# Mutating a minibinder against a Caenorhabditis SPK domain-containing protein

The target is an SPK domain-containing protein from Caenorhabditis.

Target sequence: MSGVRLNPINLFKRRIRNIRHLCIYNHKKIWILSNHFFFNIMAEFEEEWSKIENGYLIIKWYYFPTATNLKIDIDKILDIQVRSQASSYKKNWGSSSLKTWWACDMKRNFRSKPEGFHNVTINIGDTFKKGFTVQDLNKFLSAMRKYLKNQSIVFK

Starting binder: MKEIQKEQIKMGDEFQDIMDGVMKKLKKKRKEKGESMEEFKRKYLKIMKKVMKKYLIKFKRFLKKLQ

The predicted pose of the binder on its target:
């Protein structure tokens, strides 16, 4: 009978506990990467900076300094503004003079090909408009339009 | 929740003011030294990460005092 003694089982449990401690740290990184990939498959739209799922727009990296998400009911959106990153400077993270809070994108003003990226602002009637980066604008808008009714989308 | 959001906005505004100052200083030095855009970006992002780390510590301290 193999695997017979508590000593082999206890050594296995101790090894798992040590691996679990290391895996908690590495698991968070792997879990984030795995969830990003799986959420892209399962979400109607998902990028590094936002996700659209079940009638919600989720803006990632929103709250300074924790990088926690902002969840927006798409039905509550009043308007959406879109600008190319090639034609606009926006803060990497924080408020602007036009009462817009920009979710984190550390590369927003440093991209070598900024014309492939977009600065999107969401107005829900709050004090701050919600700013974030979108790369695949067509996919983003296609997913949003499934839930939008009469809201205007303004391209600048 | 509202107190936390107000502090996050305040810290974010302070962070951005600091980083605007860093941007101005690095642009001046790049012109004087002829640094590449890639060297400039690397220096800026390195400083930004250091400042963000300090704000993470400040925010944890704020949450502790809030209860």
């Amino acid at each position: 009978m193999s695997g017979v003694r508590l000593n082999p089982i206890n050594l296995f449990k101790r090894r798992i506990r040590n691996i679990r401690h290391l895996c908690i740290y590495n698991h968070k990184k792997i879990w984030i990467l795995s969830n990003h990939f799986f959420f892209n498959i399962m979400a109607e739209f998902e990028e590094e900076w936002s996700k659209i799922e079940n009638g919600y727009l989720i803006i990632k990296w929103y709250y300074f300094p924790t990088a926690t998400n902002l969840k927006i009911d798409i039905d509550k959106i009043l308007d959406i503004q879109v600008r190319s990153q090639a034609s606009s400077y926006k803060k990497n993270w924080g408020s602007s003079s036009l009462k817009t809070w920009w979710a984190c994108d550390m590369k927003r003003n440093f991209r070598s090909k900024p014309e492939g990226f977009h600065n999107v602002t969401i107005n829900i009637g709050d004090t701050f408009k919600k700013g974030f980066t979108v790369q695949d604008l067509n996919k983003f808008l296609s997913a949003m339009r499934k839930y939008l009714k009469n809201q205007s989308i303004v391209f600048k | 929740m509202k107190e936390i959001q107000k502090e996050q906005i305040k810290m974010g505004d302070e962070f951005q003011d600091i980083m605007d100052g860093v941007m101005k200083k690095l642009k001046k030095k790049r012109k004087e030294k002829g640094e590449s855009m890639e060297e400039f970006k690397r220096k800026y992002l390195k400083i930004m990460k250091k400042v963000m780390k300090k704000y993470l510590i400040k925010f944890k301290r704020f949450l502790k005092k809030l209860q």

Nothing here is measured: every structure and every effect on binding is a computed prediction.

## Round 1

The mutation is G to S at position 12, in the binder's first helix, where glycine only grazes target F64, W93 and W101. The predicted change in binding is an increase, and this design replaces the starting binder as the reference.

S12 rests against target F64, probably filling space that glycine leaves empty. Binder D13 gains a salt bridge to target K91 and binder F15 reaches target M106, while binder Q8 and I9 lose some packing.

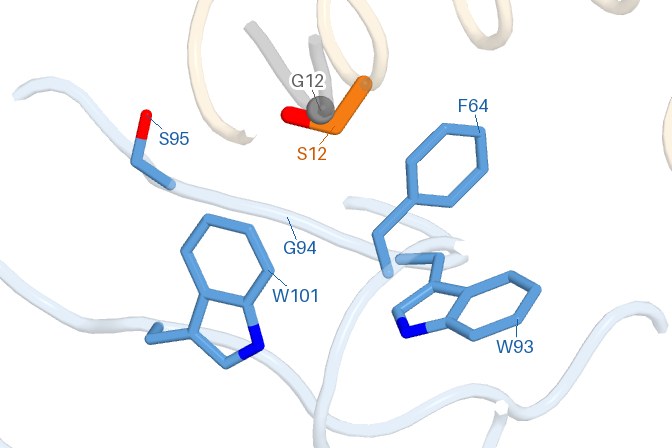
G to S at position 12 near target F64, W93 and W101, with the old side chain gray, the new one orange and target residues blue. Throughout, dashed lines are the polar contacts of just the one model drawn; some don't hold up in repeat predictions, and the text doesn't count them.

## Round 2

The mutations are D to E at position 20, in the first helix, and Y to Q at position 55, in the second. D20 brushes target Y89, and Y55 lies against target F64. With both, engagement with the target will likely be impaired, so the reference stands.

E20 finds no stable partner, and binder Q16 loses a hydrogen bond to the backbone of target N92. Q55 still meets F64, but an amide may cover that ring less well than tyrosine does.

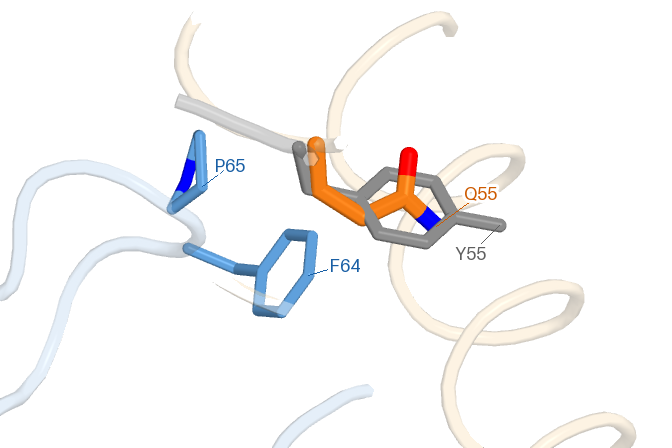
Y to Q at position 55, beside target F64 and P65.

## Round 3

This round pairs S to G at position 12 with K to M at position 41, in the second helix. S12 contacts target F64, and K41 contacts target F110. If tested, the pair should come out behind the reference, which is kept.

M41 still meets F110. G12 makes only glancing contacts, and binder F15 loses target M106. This reverses gains from round 1, so the missing serine is the likelier cause.

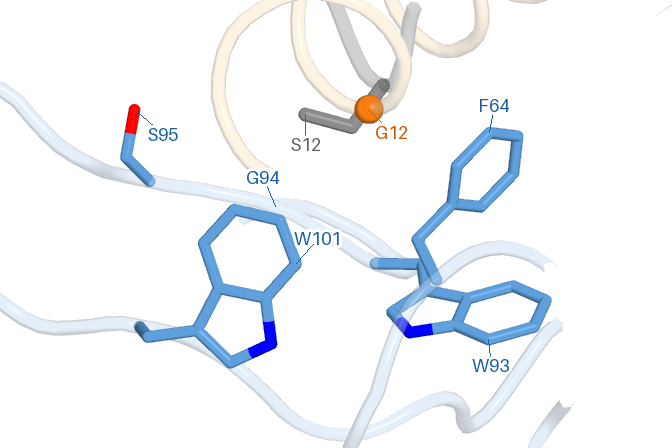
S to G at position 12, near target F64, W93 and W101.

## Round 4

The mutation is Q to M at position 5, early in the first helix, where glutamine skims target F128. It is expected to leave affinity about the same and is not carried forward.

M5 packs against F128, but this contact at the edge of the interface appears to add little.

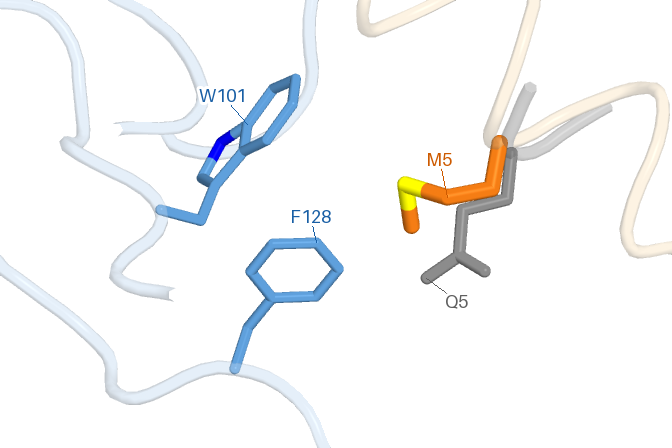
Q to M at position 5, near target W101 and F128.

## Round 5

The second helix takes M to F at position 52 and L to I at position 56. M52 leans on target W93, and L56 on target P65. The computed effect is a decrease in binding, and neither is kept.

F52 touches target F64, P65 and W93, while I56 almost loses P65. Isoleucine branches close to the backbone and may reach less well, or the new ring may fit awkwardly despite its extra contacts.

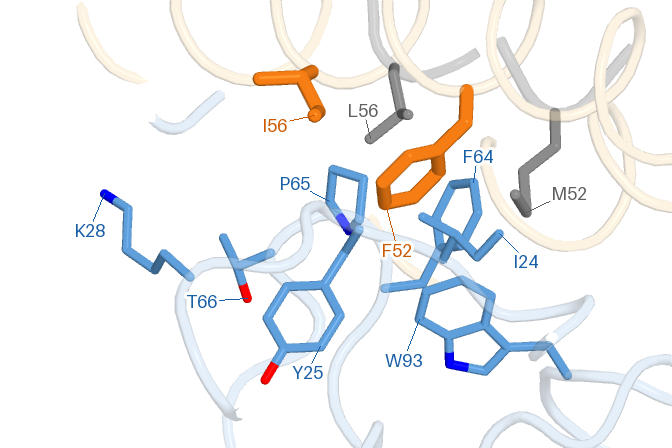
M to F at position 52 and L to I at position 56, near target F64, P65, T66 and W93.

## Round 6

The mutations are Q to N at position 16 and M to R at position 52. In the first helix, Q16 lies against target K91 and hydrogen-bonds to target N92, backbone included; M52 contacts target W93. Engagement will likely be greatly enhanced, and this design becomes the reference.

N16 hydrogen-bonds to the backbone of W93, and binder F15 gains contact with that residue. R52 keeps the W93 packing and adds hydrogen bonds to the backbone of target P65 and T66. Arginine plausibly suits this loop because its long stem can lie against a ring while its tip donates to backbone carbonyls. This round cannot divide the credit between the two mutations.

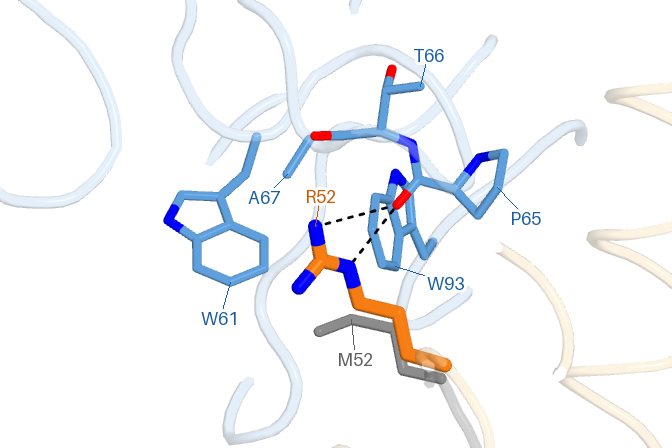
M to R at position 52, near target P65, T66 and W93.

## Round 7

This round combines F to V at position 15 with Y to H at position 55. F15, in the first helix, spans target F64, W93 and M106; Y55 covers target F64 and P65. The pair is predicted to fall far behind the reference and is dropped.

The model cannot place this binder with confidence, so its contacts are unknown. Shrinking two side chains around F64 may remove too much hydrophobic surface.

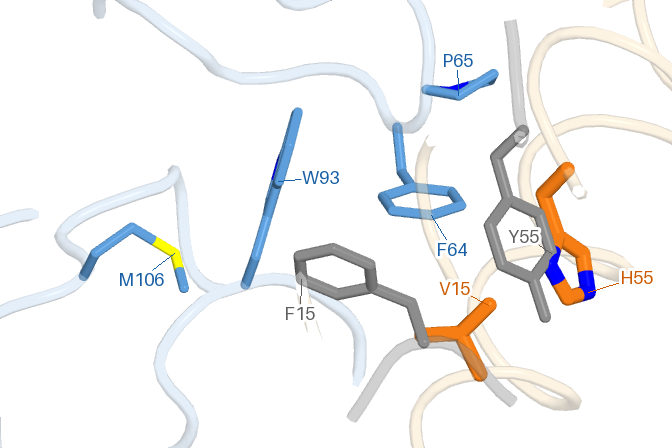
F to V at position 15 and Y to H at position 55, with target F64, P65, W93 and M106.

## Round 8

The second helix takes Y to V at position 44 and L to Y at position 56. Y44 bridges target M106 and F110, and L56 sits on target P65 and T66. Together they are expected to lower affinity, so the reference holds.

Y56 keeps both contacts, whereas V44 loses F110 and hardly reaches M106. Valine is probably too short, though the bulk at position 56 could also matter.

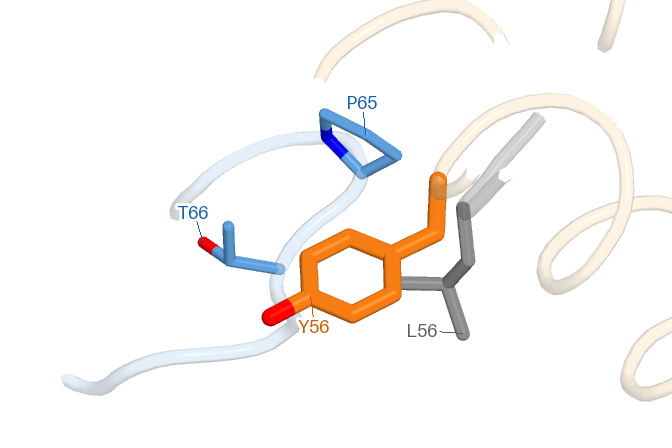
L to Y at position 56, beside target P65 and T66.

## Round 9

The mutations are R to A at position 30 and K to E at position 41. R30, in the first helix, has no lasting contact with the target; K41 rests on target F110. Predicted binding increases, and both enter the reference.

A30 also stays clear of the target. E41 keeps F110 and forms a salt bridge with target K107. Replacing a like charge with an opposite one is the likely benefit, although it is not tested alone.

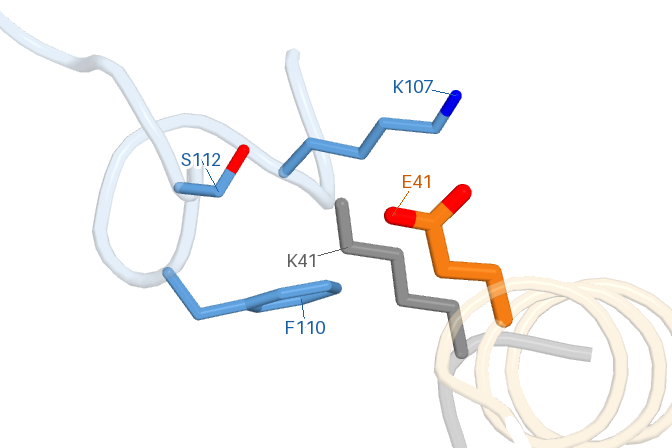
K to E at position 41, near target K107 and F110.

## Round 10

The first helix takes S to Y at position 12 and F to N at position 15. Both old residues contact target F64, and F15 also meets target W93 and M106. Engagement will likely be severely impaired, and the reference stays.

No reliable placement emerges. Tyrosine may crowd a space that suits serine, while asparagine puts a small polar group against a hydrophobic patch.

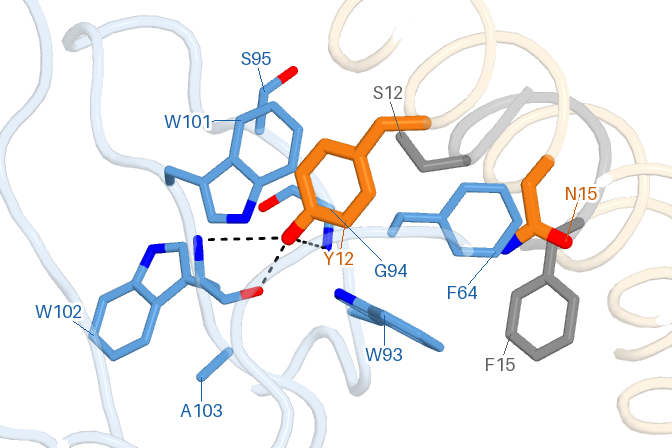
S to Y at position 12 and F to N at position 15, with target F64, W93 and W101.

## Round 11

The mutations are R to M at position 52 and Y to F at position 55. R52 bonds to the backbone of target P65 and T66 and leans on W93; Y55 contacts target F64 and P65. If tested, this design should trail the reference by a wide margin, and it is set aside.

M52 packs against target W61 and W93, but its side chain cannot donate hydrogen bonds. F55 keeps only F64, and binder L45 loses target M106. The missing backbone bonds are a plausible main cost.

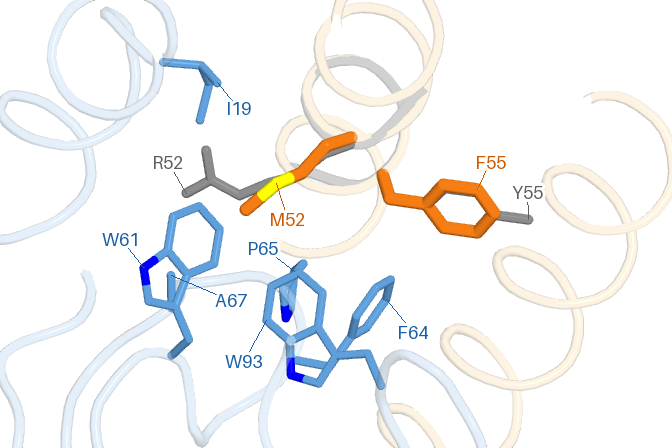
R to M at position 52 and Y to F at position 55 near target W61, F64, P65 and W93, with the old binder laid onto the new pose.

## Round 12

The first helix takes M to L at position 23 and K to E at position 33. M23 touches target F110, and K33 has no regular partner on the target. Affinity is expected to stay about level, and neither is adopted.

L23 keeps F110 and adds target N109, while E33 remains out of contact. Either hydrophobic side chain seems to serve at position 23.

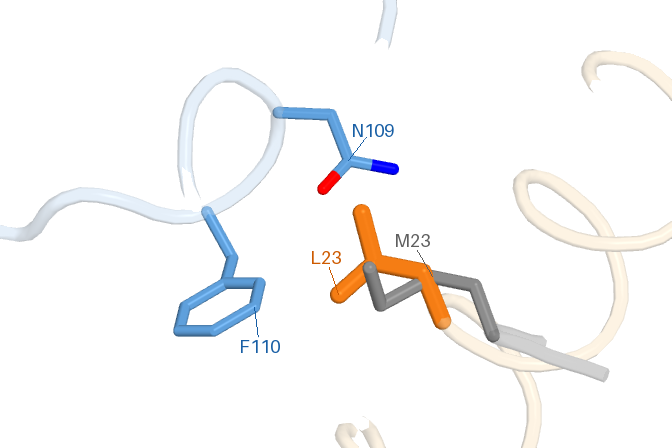
M to L at position 23, beside target N109 and F110.

## Round 13

This round pairs N to D at position 16 with R to M at position 52. N16 bonds to the backbone of target W93; R52 packs on that residue and bonds to the backbone of target P65 and T66. The predicted change is a large decrease in binding, so the reference is unchanged.

D16 forms a salt bridge with target K91, and M52 contacts target W61 and W93. These apparently cannot replace the backbone hydrogen bonds lost at both positions.

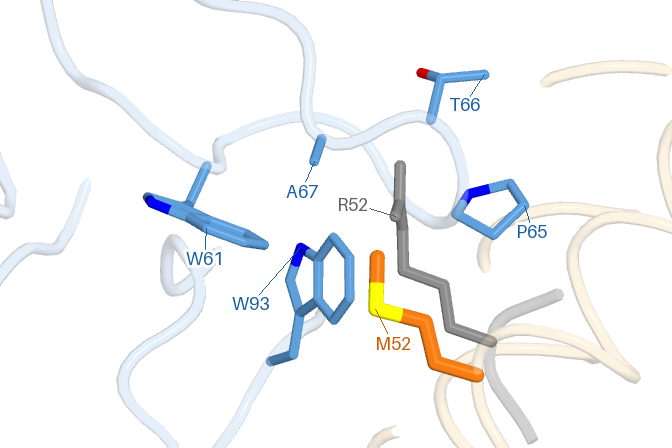
R to M at position 52, near target W61, P65, T66 and W93.

## Round 14

The mutation is Y to D at position 44, where tyrosine lies across target M106 and F110. Engagement will likely be weakened, and the tyrosine stays.

D44 only grazes M106. Binder F40 and E41 lose F110, and binder L45 loses M106. This single mutation suggests that the tyrosine both covers the hydrophobic patch and keeps its neighbors seated there.

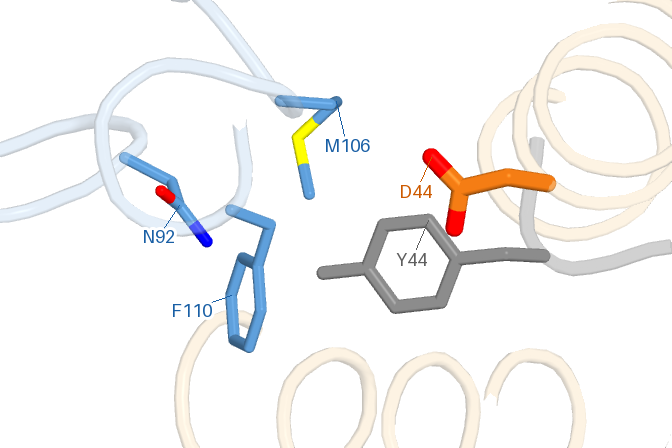
Y to D at position 44, near target N92, M106 and F110.

## Round 15

The mutations are F to A at position 15 and L to M at position 45. F15 contacts target F64, W93 and M106, and L45, in the second helix, contacts M106. The design is predicted to land far behind the reference and is discarded.

M45 keeps its contact, but A15 retains only F64, and binder M19 loses M106. Hydrogen bonds appear elsewhere, to target S95 and N92, yet evidently do not offset what is probably a gap left by the ring.

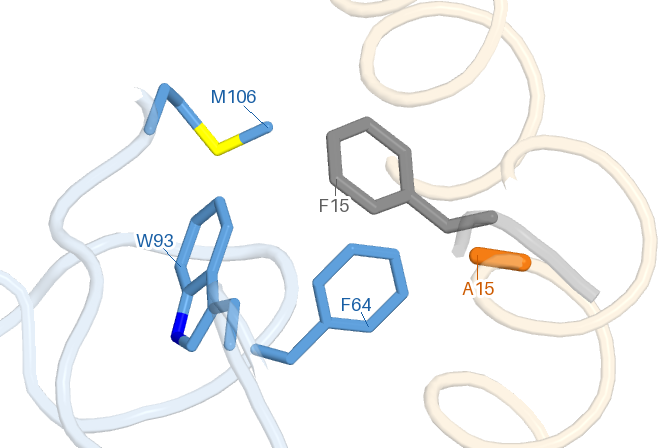
F to A at position 15, near target F64, W93 and M106.

## Round 16

The second helix takes Y to E at position 44 and F to Y at position 59. Y44 meets target M106 and F110, and F59 meets target P65 and T66. The pair is expected to reduce affinity and is not retained.

E44 keeps only M106, and Y59 only P65. Despite some new contacts from the first helix, binder F40, E41 and L45 lose the same packing as in round 14, which points toward position 44.

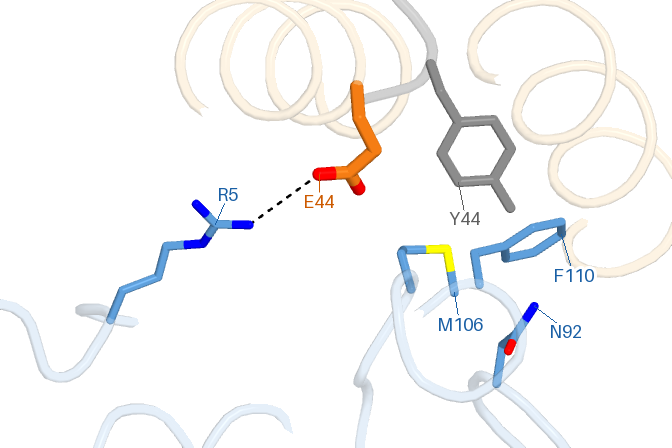
Y to E at position 44, near target N92, M106 and F110.

## Round 17

The mutations are Q to S at position 8 and R to M at position 52. Q8, in the first helix, bonds to the backbone of target F64; R52 bonds to that of target P65 and T66 and rests on W93. Computed binding decreases sharply, and the reference remains.

S8 preserves its hydrogen bond, while M52 keeps only the W93 packing. Binder F15 loses W93, and binder M19 and L45 lose target M106. Rounds 11 and 13 share both the methionine and the large drop, which strongly implicates the loss of arginine.

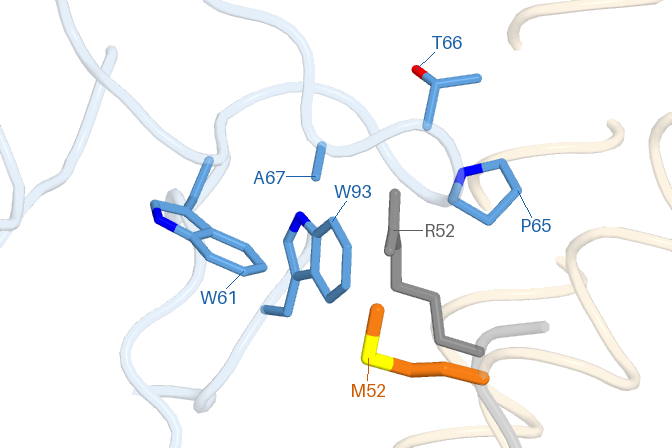
R to M at position 52, with target P65, T66 and W93.

## Round 18

This round combines S to G at position 12 with F to W at position 15. S12 touches target F64, and F15 touches target F64, W93 and M106. Engagement will likely be reduced, and neither is kept.

G12 makes only faint contacts, and W15 holds F64 and W93 but not M106. Binder D13 trades its salt bridge with target K91 for a hydrogen bond to S95, and binder M19 and M23 lose packing. The drop is milder than in designs with smaller residues at position 15, suggesting that a ring retains part of the role. Glycine may account for some of the loss.

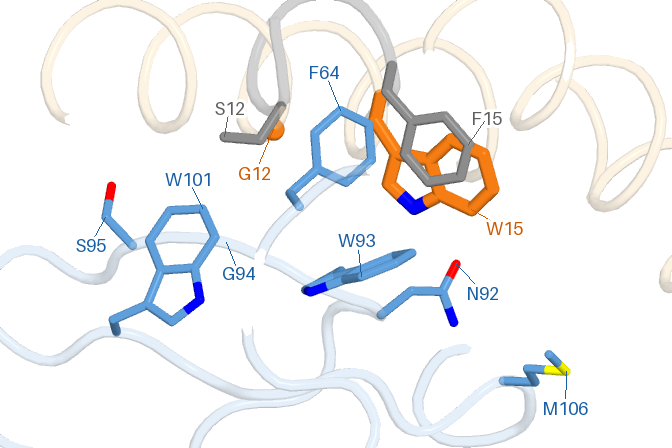
S to G at position 12 and F to W at position 15, near target F64, W93, W101 and M106.

## Round 19

The mutations are I to L at position 9 and Y to S at position 44. I9, in the first helix, lightly touches target W101 and F128; Y44 covers target M106 and F110. If tested, the pair should come out behind the reference, which stands.

L9 settles against W101, but S44 makes no consistent contact. Binder E41 loses F110 and binder L45 loses M106, again suggesting that this patch needs the large ring.

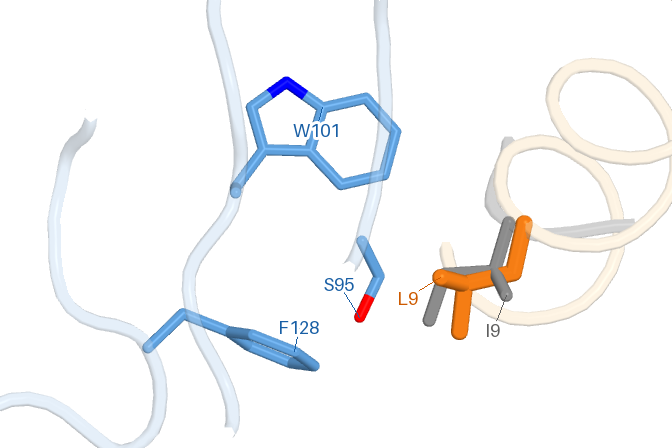
I to L at position 9, near target S95, W101 and F128.

## The best design

The best design is the one from round 9, predicted to bind far better than the start, with a confidently modelled interface. It carries G to S at position 12, Q to N at position 16, R to A at position 30, K to E at position 41 and M to R at position 52.

Final binder: MKEIQKEQIKMSDEFNDIMDGVMKKLKKKAKEKGESMEEFERKYLKIMKKVRKKYLIKFKRFLKKLQ

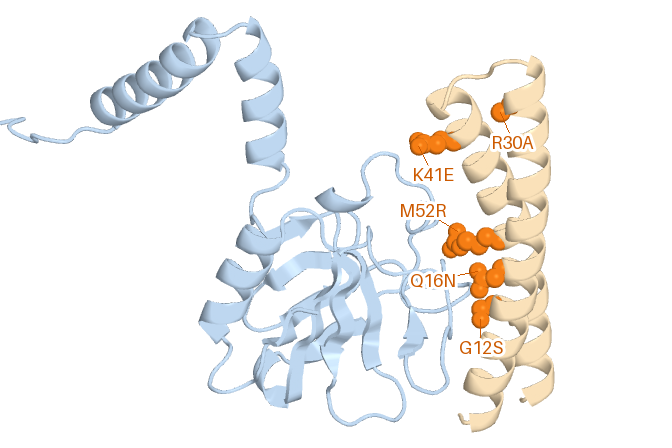
The whole final complex, with the target pale blue, the binder pale orange and side chains that differ from the start as orange spheres.

## What this target wants

The predictions favor two helices that cover hydrophobic residues on the target's loops and hydrogen-bond to the loop backbone. The strongest signals are arginine at binder position 52, reaching the backbone of target P65 and T66, and phenylalanine at position 15, spanning target F64, W93 and M106. Tyrosine is favored at position 44, over target M106 and F110, and a small serine at position 12, against F64.

With less certainty, since they come from paired mutations, the predictions favor asparagine at binder position 16 for the W93 backbone, glutamate at 41 opposite target K107, and Y55, L56 and F59 along target F64 to T66. Binder positions 5, 23 and 33 appear tolerant of the substitutions tried.

They disfavor small or polar replacements at binder positions 15 and 44, methionine in place of arginine at 52, and glycine, or possibly a bulky ring, at 12. New contacts elsewhere do not compensate for losing these central ones in any design modelled here.